Swapping side chains on a minibinder for a Bacillaceae integrase/recombinase

One arginine stands out on the surface of this target. It sits on a helix, its long, positively charged side chain within reach of the binder, and the starting design meets it mostly with backbone hydrogen bonds. The target is an integrase/recombinase from Bacillaceae, possibly one domain of the full protein; enzymes of this kind cut and rejoin DNA. The binder is a 69-residue minibinder built from three helices. Every structure and every effect on binding described here comes from computer prediction, not from a laboratory measurement.

Target sequence: MKNNDFQELLQNFFLKWMMGQKKVSPSTIQAYKDTFRILLKYMNEEHGVKAISISMEAIDADAIIGFLHYLENNRRNTFRTVNNRLAAIKSFMEYVSYECPEYSGTVRKIKAIPFRK

Starting binder sequence: MDEEEREFLRIAKNFLYQAIIGPASPGEEREFRELIEKVKKRGNEKLLKEVENIFDIFIRLSEDDDEDD

Structure prediction before any mutation:
Amino acid sequence: MKNNDFQELLQNFFLKWMMGQKKVSPSTIQAYKDTFRILLKYMNEEHGVKAISISMEAIDADAIIGFLHYLENNRRNTFRTVNNRLAAIKSFMEYVSYECPEYSGTVRKIKAIPFRK
Amino acid sequence: MDEEEREFLRIAKNFLYQAIIGPASPGEEREFRELIEKVKKRGNEKLLKEVENIFDIFIRLSEDDDEDD
């Protein structure tokens, strides 16, 4: 199973999972788009990883935890907004585990990240 | 489906990814419409439907970027 897999997984998540199988609302699609756009900007600014070449190996639990702190501290998002962003990421990771079982360990760790209270 | 048709599909999906990660430009929409015309000339109805589905999502993601005003 090969690399540049993040782009393929994300584009297929929008096409197959969200539009085809799960039939999520247009507003949910926009909210998820915003989440991943912000996440990828964060990954580029903080870790030097470009969206056009990012791999799933860059998306680990420590990176996601760092992203949540960025949302809280730098963007000053409320816990509600932070939790909505985390929920979108967990939904994508569920899709990843379904399509790429080799990432099950990473997916499990990210899904275990607690929502803010 | 031959190599050219697979390439058309790959290009359409890449347009979608670009619209997810950043605002699409008017030039990207024009290029996507040109791709659809190439796909129409192939006569593969299944491929055309698939590419048009991707285009619809691309447009919806791009329209919200324009309405940020």

The arginine is the target's R37. In the starting model, the backbones of the binder's A19, I20 and G22 hydrogen-bond to it, and the binder's D65 forms a salt bridge with it and with the target's K33. Beside this charged patch lies a greasy one, made of the target's L10, F14 and L15, where the binder's L16, I20 and I54 settle. At the edge, the side chain of the binder's Y17 hydrogen-bonds to the backbone of the target's A51. Each variant below is compared with the best design so far, and its swaps are kept only if it is predicted to bind better.

Problem: Can I order G22E, a swap in the loop after helix 1, without worrying about losing binding?

Solution: Yes, binding is predicted to improve, and G22E becomes part of the best design so far. G22 used its backbone to hydrogen-bond to the target's R37, while E22 only grazes that residue. Nearby, the binder's I21 now makes a backbone hydrogen bond to R37 and P23 rests against it, though I21 leaves the target's L40 and L61 loses its backbone bond to K33. A likely reason for the gain is charge: an acidic side chain suits a neighborhood containing R37, even without a modelled salt bridge.

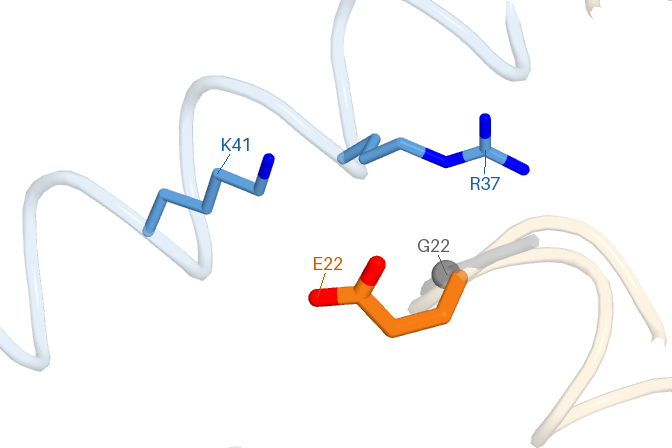
Close-up of G22E, with the old side chain in gray, the new one in orange, and the target's R37 and K41 in blue. The close-ups each come from a single predicted structure, whose polar contacts are dashed; the text goes by what most predictions agree on, which may be fewer bonds.

Problem: Choose one label for Y17W plus R60V, on helices 1 and 3: beneficial, detrimental, or neutral.

Solution: Detrimental, by a large predicted margin, so the best design so far stays as it was. Y17 lies against the target's F6, Q7 and L10 and hydrogen-bonds to the backbone of A51. W17 covers those residues and Q11 too, but loses the hydrogen bond. The binder's K13 and N14 also lose their bonds to the target's N12 and Q7. V60 trades contact with M18 for P26 and I29, keeping its backbone bond to Q30. The lost polar contacts probably outweigh the extra surface, though the two swaps can't be separated.

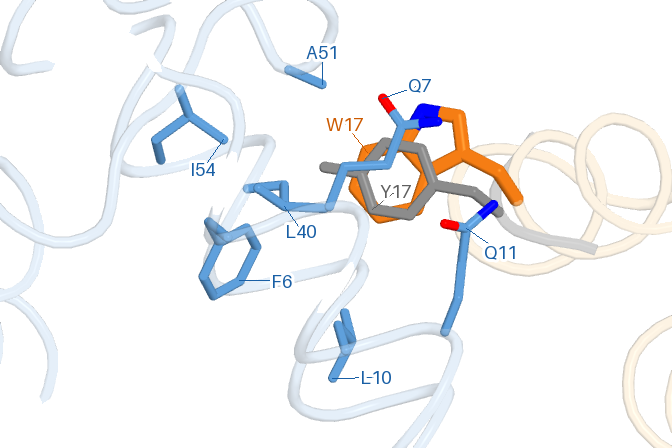
Close-up of Y17W, with the target's F6, Q7, L10, Q11, L40, A51 and I54.

Problem: Compare the R60K variant, changed on helix 3, with the best design so far: which is predicted to bind the target more tightly?

Solution: Neither; they look equivalent in the prediction, and R60 stays. The arginine side chain rests on the target's M18, and the lysine gives that up. The hydrogen bond from the backbone at position 60 to the target's Q30 survives. Since the positive charge is also kept, the contact with M18 seems to matter little here.

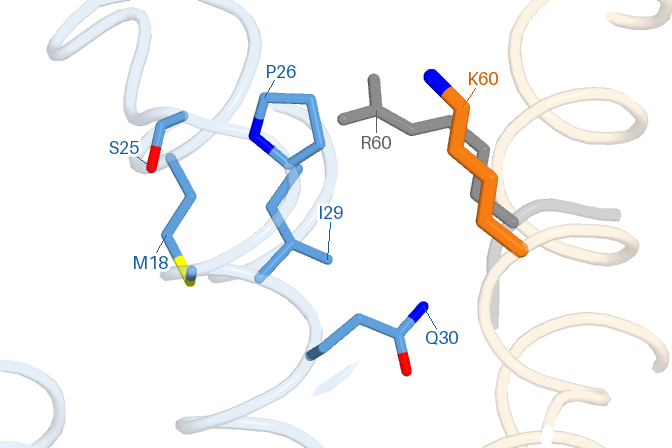
Close-up of R60K, with the target's M18, S25, P26, I29 and Q30.

Problem: How does the combination of Y17F, R60S and D64Q look for binding?

Solution: Poor; binding is predicted to get worse, and none of the three swaps is kept. F17 still lies against the target's Q7 and L10, and reaches Q11, but it leaves F6 and has no hydroxyl with which to bond to the backbone of A51. S60 loses M18 but keeps its backbone bond to Q30. Q64 gives up D64's salt bridge with the target's K33, and also its uneasy closeness to the acidic D34. The missing hydroxyl is a plausible part of the cost, but this variant can't say how large a part.

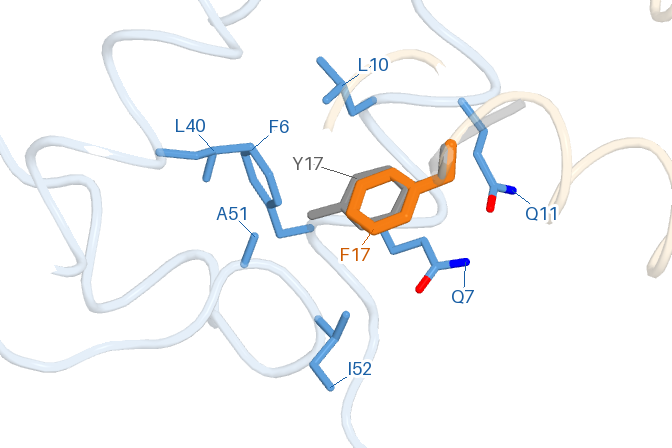
Close-up of Y17F, with the target's F6, Q7, L10, Q11, L40, A51 and I52.

Problem: Can you tell me, please, whether binding to the target gets worse or better with the Y17R plus I21L variant, both swaps on helix 1?

Solution: Worse, most likely, and by a lot; the best design so far is unchanged. The binder shifts in its predicted position. R17 now hydrogen-bonds to the target's Q11 and N12 and lies along Q11 and L15, while the tyrosine's contacts with F6, L10 and A51 are gone. L21 touches Q7, having lost I21's backbone bond to R37 and its contact with A51. K13 and N14 lose their hydrogen bonds as well. A charged arginine is probably a poor stand-in for an aromatic ring beside F6 and L10, but I21L may share the blame.

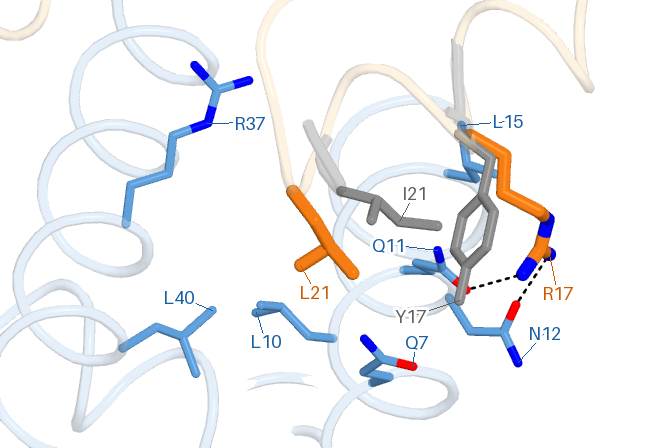
Close-up of Y17R and I21L, with the old binder laid onto the new pose and the target's Q7, L10, Q11, N12, L15, R37 and L40.

Problem: Can I order K13L, A19D and I20S together, all on helix 1, without worrying about losing binding?

Solution: No, binding likely drops sharply according to the prediction, and all three swaps are dropped. The model can't place this variant reliably, so there are no new contacts to trust. What is at stake is clear from the old ones: K13 hydrogen-bonds to the target's N12 and lies on Q11 and L15, A19 offers its backbone to R37, and I20 fills the greasy area by L10 and F14. Polar serine is likely a poor fit for that last spot, but the three effects remain tangled.

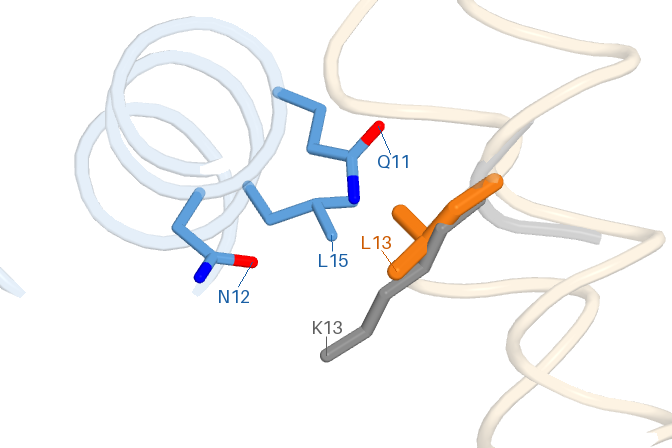
Close-up of K13L, with the variant laid onto the earlier design's pose and the target's Q11, N12 and L15.

Problem: Choose one label for L16R, I20V and D64N combined: beneficial, detrimental, or neutral.

Solution: Detrimental, with a large predicted loss, so the best design so far carries on unchanged. Again the model gives no dependable placement. In the existing design, L16 sits against the target's Q11 and L15, I20 against L10 and F14, and D64 pairs with K33. Placing a charged arginine where a leucine met L15 is the most drastic change in character and may well hurt, but nothing here isolates it from the milder I20V or from D64N.

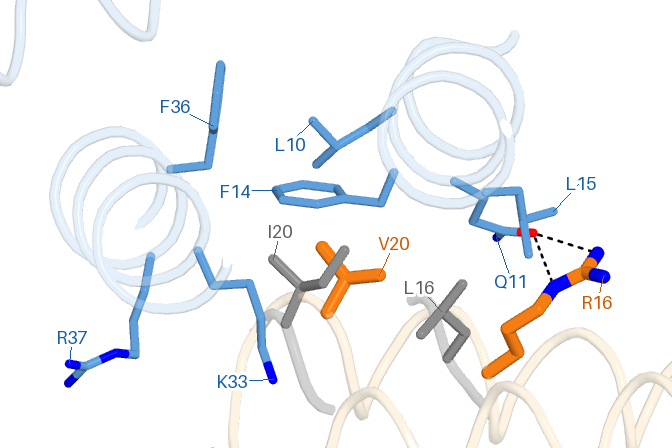
Close-up of L16R and I20V, with the target's L10, Q11, F14, L15, K33, F36 and R37.

Problem: Compare the I57L plus D64A variant, changed on helix 3 and in the tail after it, with the best design so far: which is predicted to bind the target more tightly?

Solution: The I57L plus D64A variant, by a plain margin, and both swaps are carried forward. L57 keeps its hold on the target's L15 and exchanges M18 for F14. A64 only brushes K33, so the salt bridge is gone, but so is that acid's closeness to D34. Against this, the binder's D65 and D66 now come near D34, and K13 leaves Q11. The contacts don't clearly account for the gain, and the credit can't be divided between the two swaps.

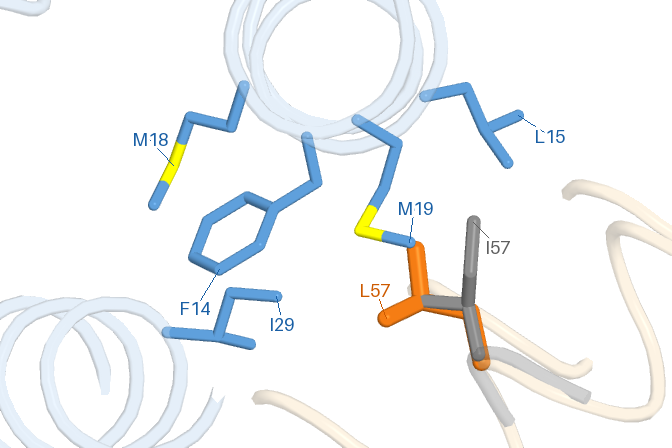
Close-up of I57L, with the target's F14, L15, M18, M19 and I29.

Problem: How does I20K, on helix 1, look for binding when paired with D68A in the tail?

Solution: Poor; binding is predicted to deteriorate badly, and both swaps are set aside. No reliable arrangement comes out of the model. Before the change, I20 sits on the target's L10 and F14, and D68 forms a salt bridge with R75. Lysine brings a positive charge to a greasy spot that also lies close to R37, which is probably unfavorable. Losing the acid at 68 could add to the damage.

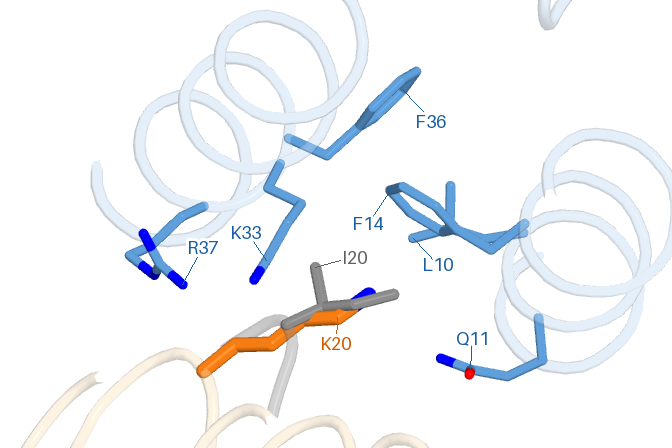
Close-up of I20K, with the target's L10, Q11, F14, K33, F36 and R37.

Problem: Can you tell me, please, whether binding to the target gets worse or better with the I21W plus D68H variant?

Solution: Worse, most likely, and strongly so; I21 and D68 stay. W21 keeps the backbone bond to the target's R37 and the contact with A51, and adds L40 and K41. Meanwhile Y17 loses its hold on F6 and L10, and H68 makes no lasting contact where D68 had paired with R75. The bulky tryptophan may crowd its neighborhood, so more contact at one position needn't mean a better interface. The lost salt bridge is an equally reasonable suspect.

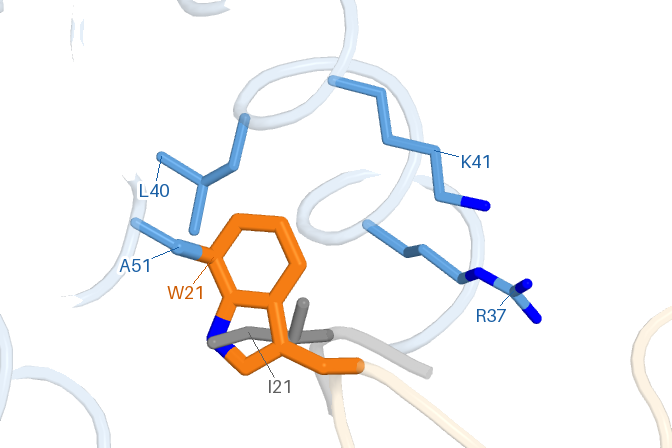
Close-up of I21W, with the target's R37, L40, K41 and A51.

Problem: Can I order K13N plus E22S, on helix 1 and in the loop after it, without worrying about losing binding?

Solution: No, binding likely drops by a large amount in the prediction, and neither swap is adopted. K13 hydrogen-bonds to the target's N12 and lies on L15; N13 merely skims Q11. Position 22 only grazes R37 both before and after. Elsewhere, L16 leaves L15, Y17 leaves F6, and A19 loses its backbone bond to R37, while I21 regains L40 and L61 regains its backbone bond to K33. Asparagine is shorter than lysine and probably can't replace its reach, though removing the acid at 22 may also cost something.

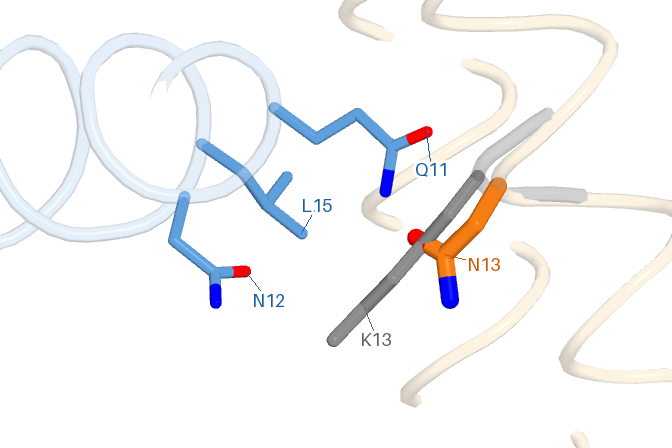
Close-up of K13N, with the target's Q11, N12 and L15.

Problem: Choose one label for A19F plus R60K, on helices 1 and 3: beneficial, detrimental, or neutral.

Solution: Detrimental, again with a large predicted loss, so the best design so far holds its place. F19 keeps the backbone hydrogen bond to the target's R37. K60 loses its backbone bond to Q30 and just skirts Q30 and M19. Y17 also slips off A51, and L61 off F14. R60K alone looked neutral in an earlier background, which points suspicion at A19F: a large ring in place of a tiny alanine probably disturbs the fit.

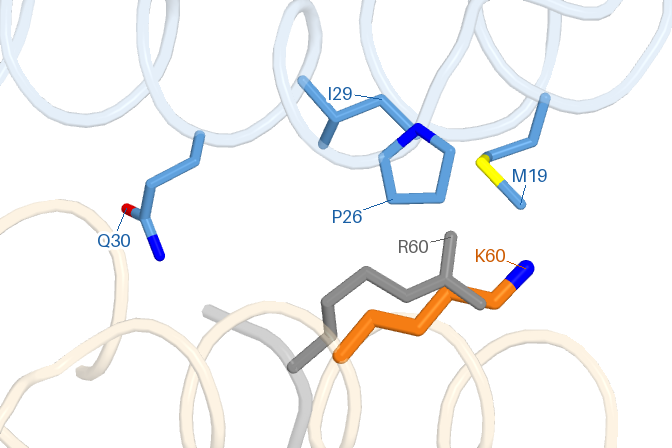
Close-up of R60K, with the target's M19, P26, I29 and Q30.

Problem: Compare the P26E, E29K and L61F variant, changed on helices 2 and 3, with the best design so far: which is predicted to bind the target more tightly?

Solution: The P26E, E29K and L61F variant, by a plain margin, and all three swaps are carried forward. Positions 26 and 29 have no lasting contact with the target before or after. L61 lies on the target's F14 and K33; F61 keeps both, adds I29, and gains a backbone hydrogen bond to R37. K13 regains Q11, and D69 hydrogen-bonds to the backbone of T78. In exchange, I21 loses its backbone bond to R37, and L57 leaves F14 and L15. The larger aromatic surface of F61 likely helps, but the other two swaps can't be ruled out as contributors.

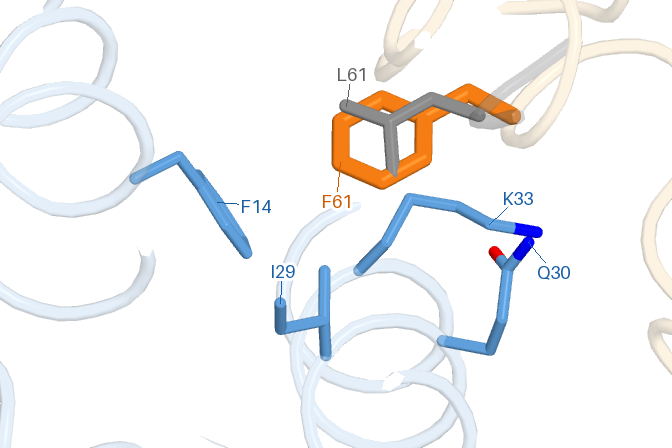
Close-up of L61F, with the target's F14, I29, Q30 and K33.

Problem: How does E50Q, on helix 3, look for binding?

Solution: Unremarkable, with predicted binding unchanged, so E50 stays. Neither the acid nor its neutral amide counterpart reaches the target. Removing a charge this far from the interface apparently has little effect.

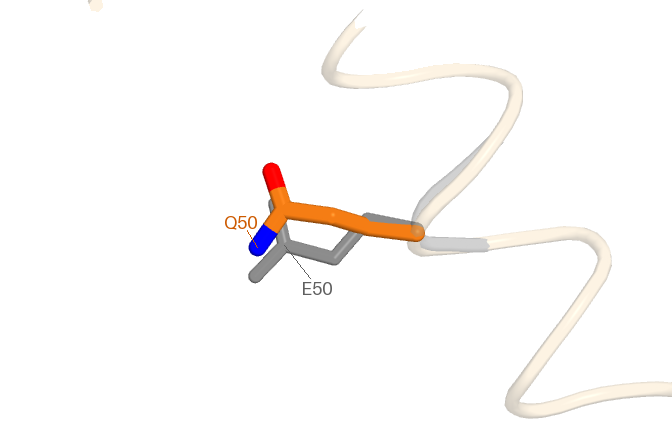
Close-up of E50Q, with no target residue close enough to be drawn.

Problem: Can you tell me, please, whether binding to the target gets worse or better with E45P, K46E and I59M together, all on helix 3?

Solution: Most likely neither, and the best design so far is kept. None of these positions touches the target, before or after, which fits the flat prediction. That says nothing about folding: a proline in a helix is a risk for the binder's own stability, separate from the question of contacts.

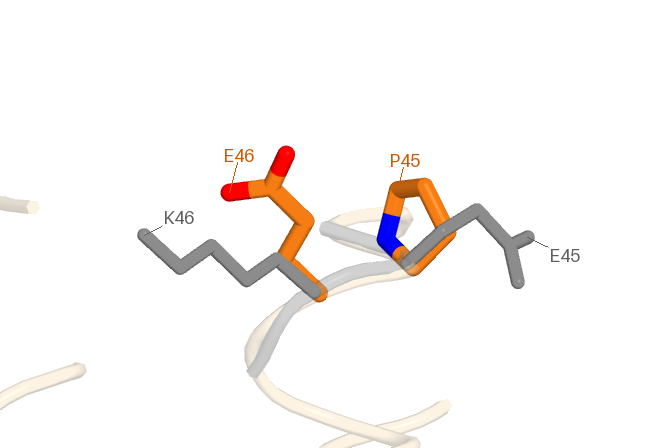
Close-up of E45P and K46E, with no target residue close enough to be drawn.

Problem: Can I order F15Y plus K46E, on helices 1 and 3, without worrying about losing binding?

Solution: Yes, binding should hold steady, according to the prediction, but there is no gain to carry forward. F15 and K46 both sit away from the target, and so do their replacements. The one recorded change is elsewhere: the binder's D68 loses a hydrogen bond to the target's N77, at no visible cost.

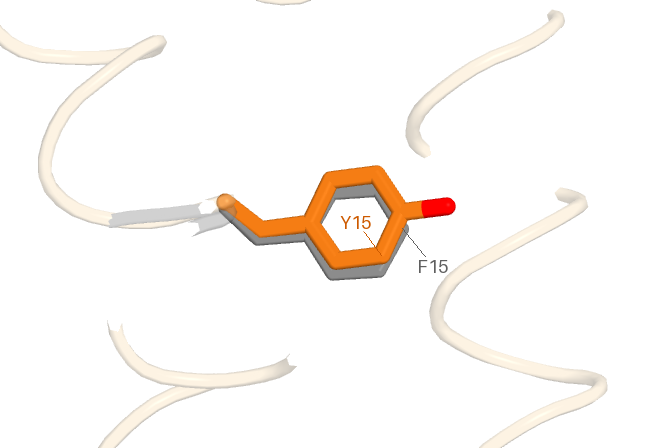
Close-up of F15Y, with no target residue close enough to be drawn.

Problem: Choose one label for N14L, R42T and E45P combined: beneficial, detrimental, or neutral.

Solution: Neutral, in the prediction, and the best design so far is unchanged. N14 hydrogen-bonds to the target's Q7, while L14 gives that up for light touches on Q7, Q11 and I52. R42 and E45 don't reach the target in either form. Light greasy contact may make up for the lost hydrogen bond, though the other two swaps could be masking a small effect.

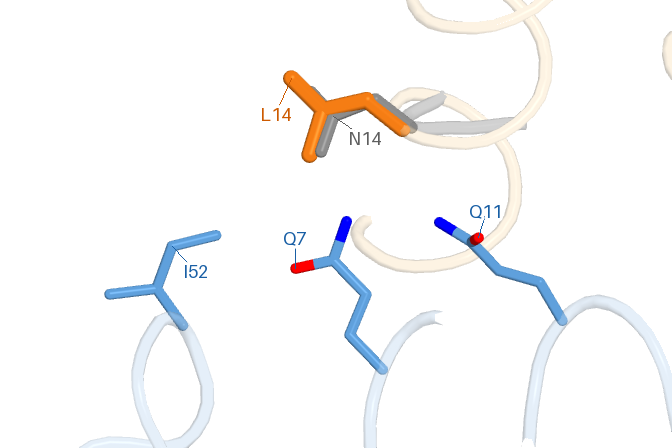
Close-up of N14L, with the target's Q7, Q11 and I52.

The overall best is therefore the variant with P26E, E29K and L61F, built on the earlier G22E, I57L and D64A. It is predicted to bind far better than the starting design.

Final binder sequence: MDEEEREFLRIAKNFLYQAIIEPASEGEKREFRELIEKVKKRGNEKLLKEVENIFDLFIRFSEADDEDD

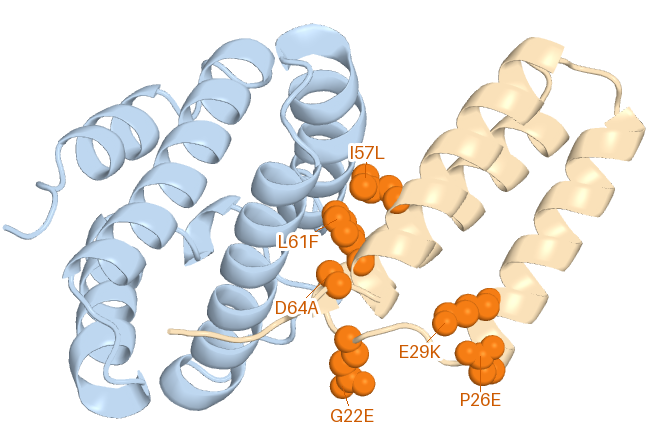
The whole final complex, with the target in pale blue, the binder in pale orange, and the side chains that differ from the start as orange spheres.

What does this target want from a binder? The predictions favor a first helix that stays largely as it began. Position 20 needs a greasy side chain of isoleucine's size against the target's L10 and F14: serine, valine and lysine all came with large predicted losses, though always alongside other swaps. Position 16 likewise seems to want leucine against L15. Position 17 favors tyrosine, which pairs an aromatic face with a hydrogen bond to the backbone of A51; tryptophan, phenylalanine and arginine all appeared in weaker variants. Lysine at 13 looks valuable for reaching N12, Q11 and L15, alanine at 19 for staying small beside R37, and isoleucine at 21 for fitting without crowding. Position 14 seems more forgiving.

Around R37, the clearest lesson is G22E, the one improvement that came from a single swap: an acid near this arginine is favored. On helix 3, a broad aromatic at 61 and a leucine at 57 both belong to improved variants, without proof that either acts alone. Position 60 tolerates lysine in one background. Position 64 stays unsettled, since alanine came with a gain while glutamine and asparagine came with losses, each in mixed company. An acid at 68, facing R75 and R85, looks worth keeping. The things to avoid are charge or polarity in the greasy patch, oversized side chains where the first helix sits close, and the expectation that swaps far from the target will tighten binding.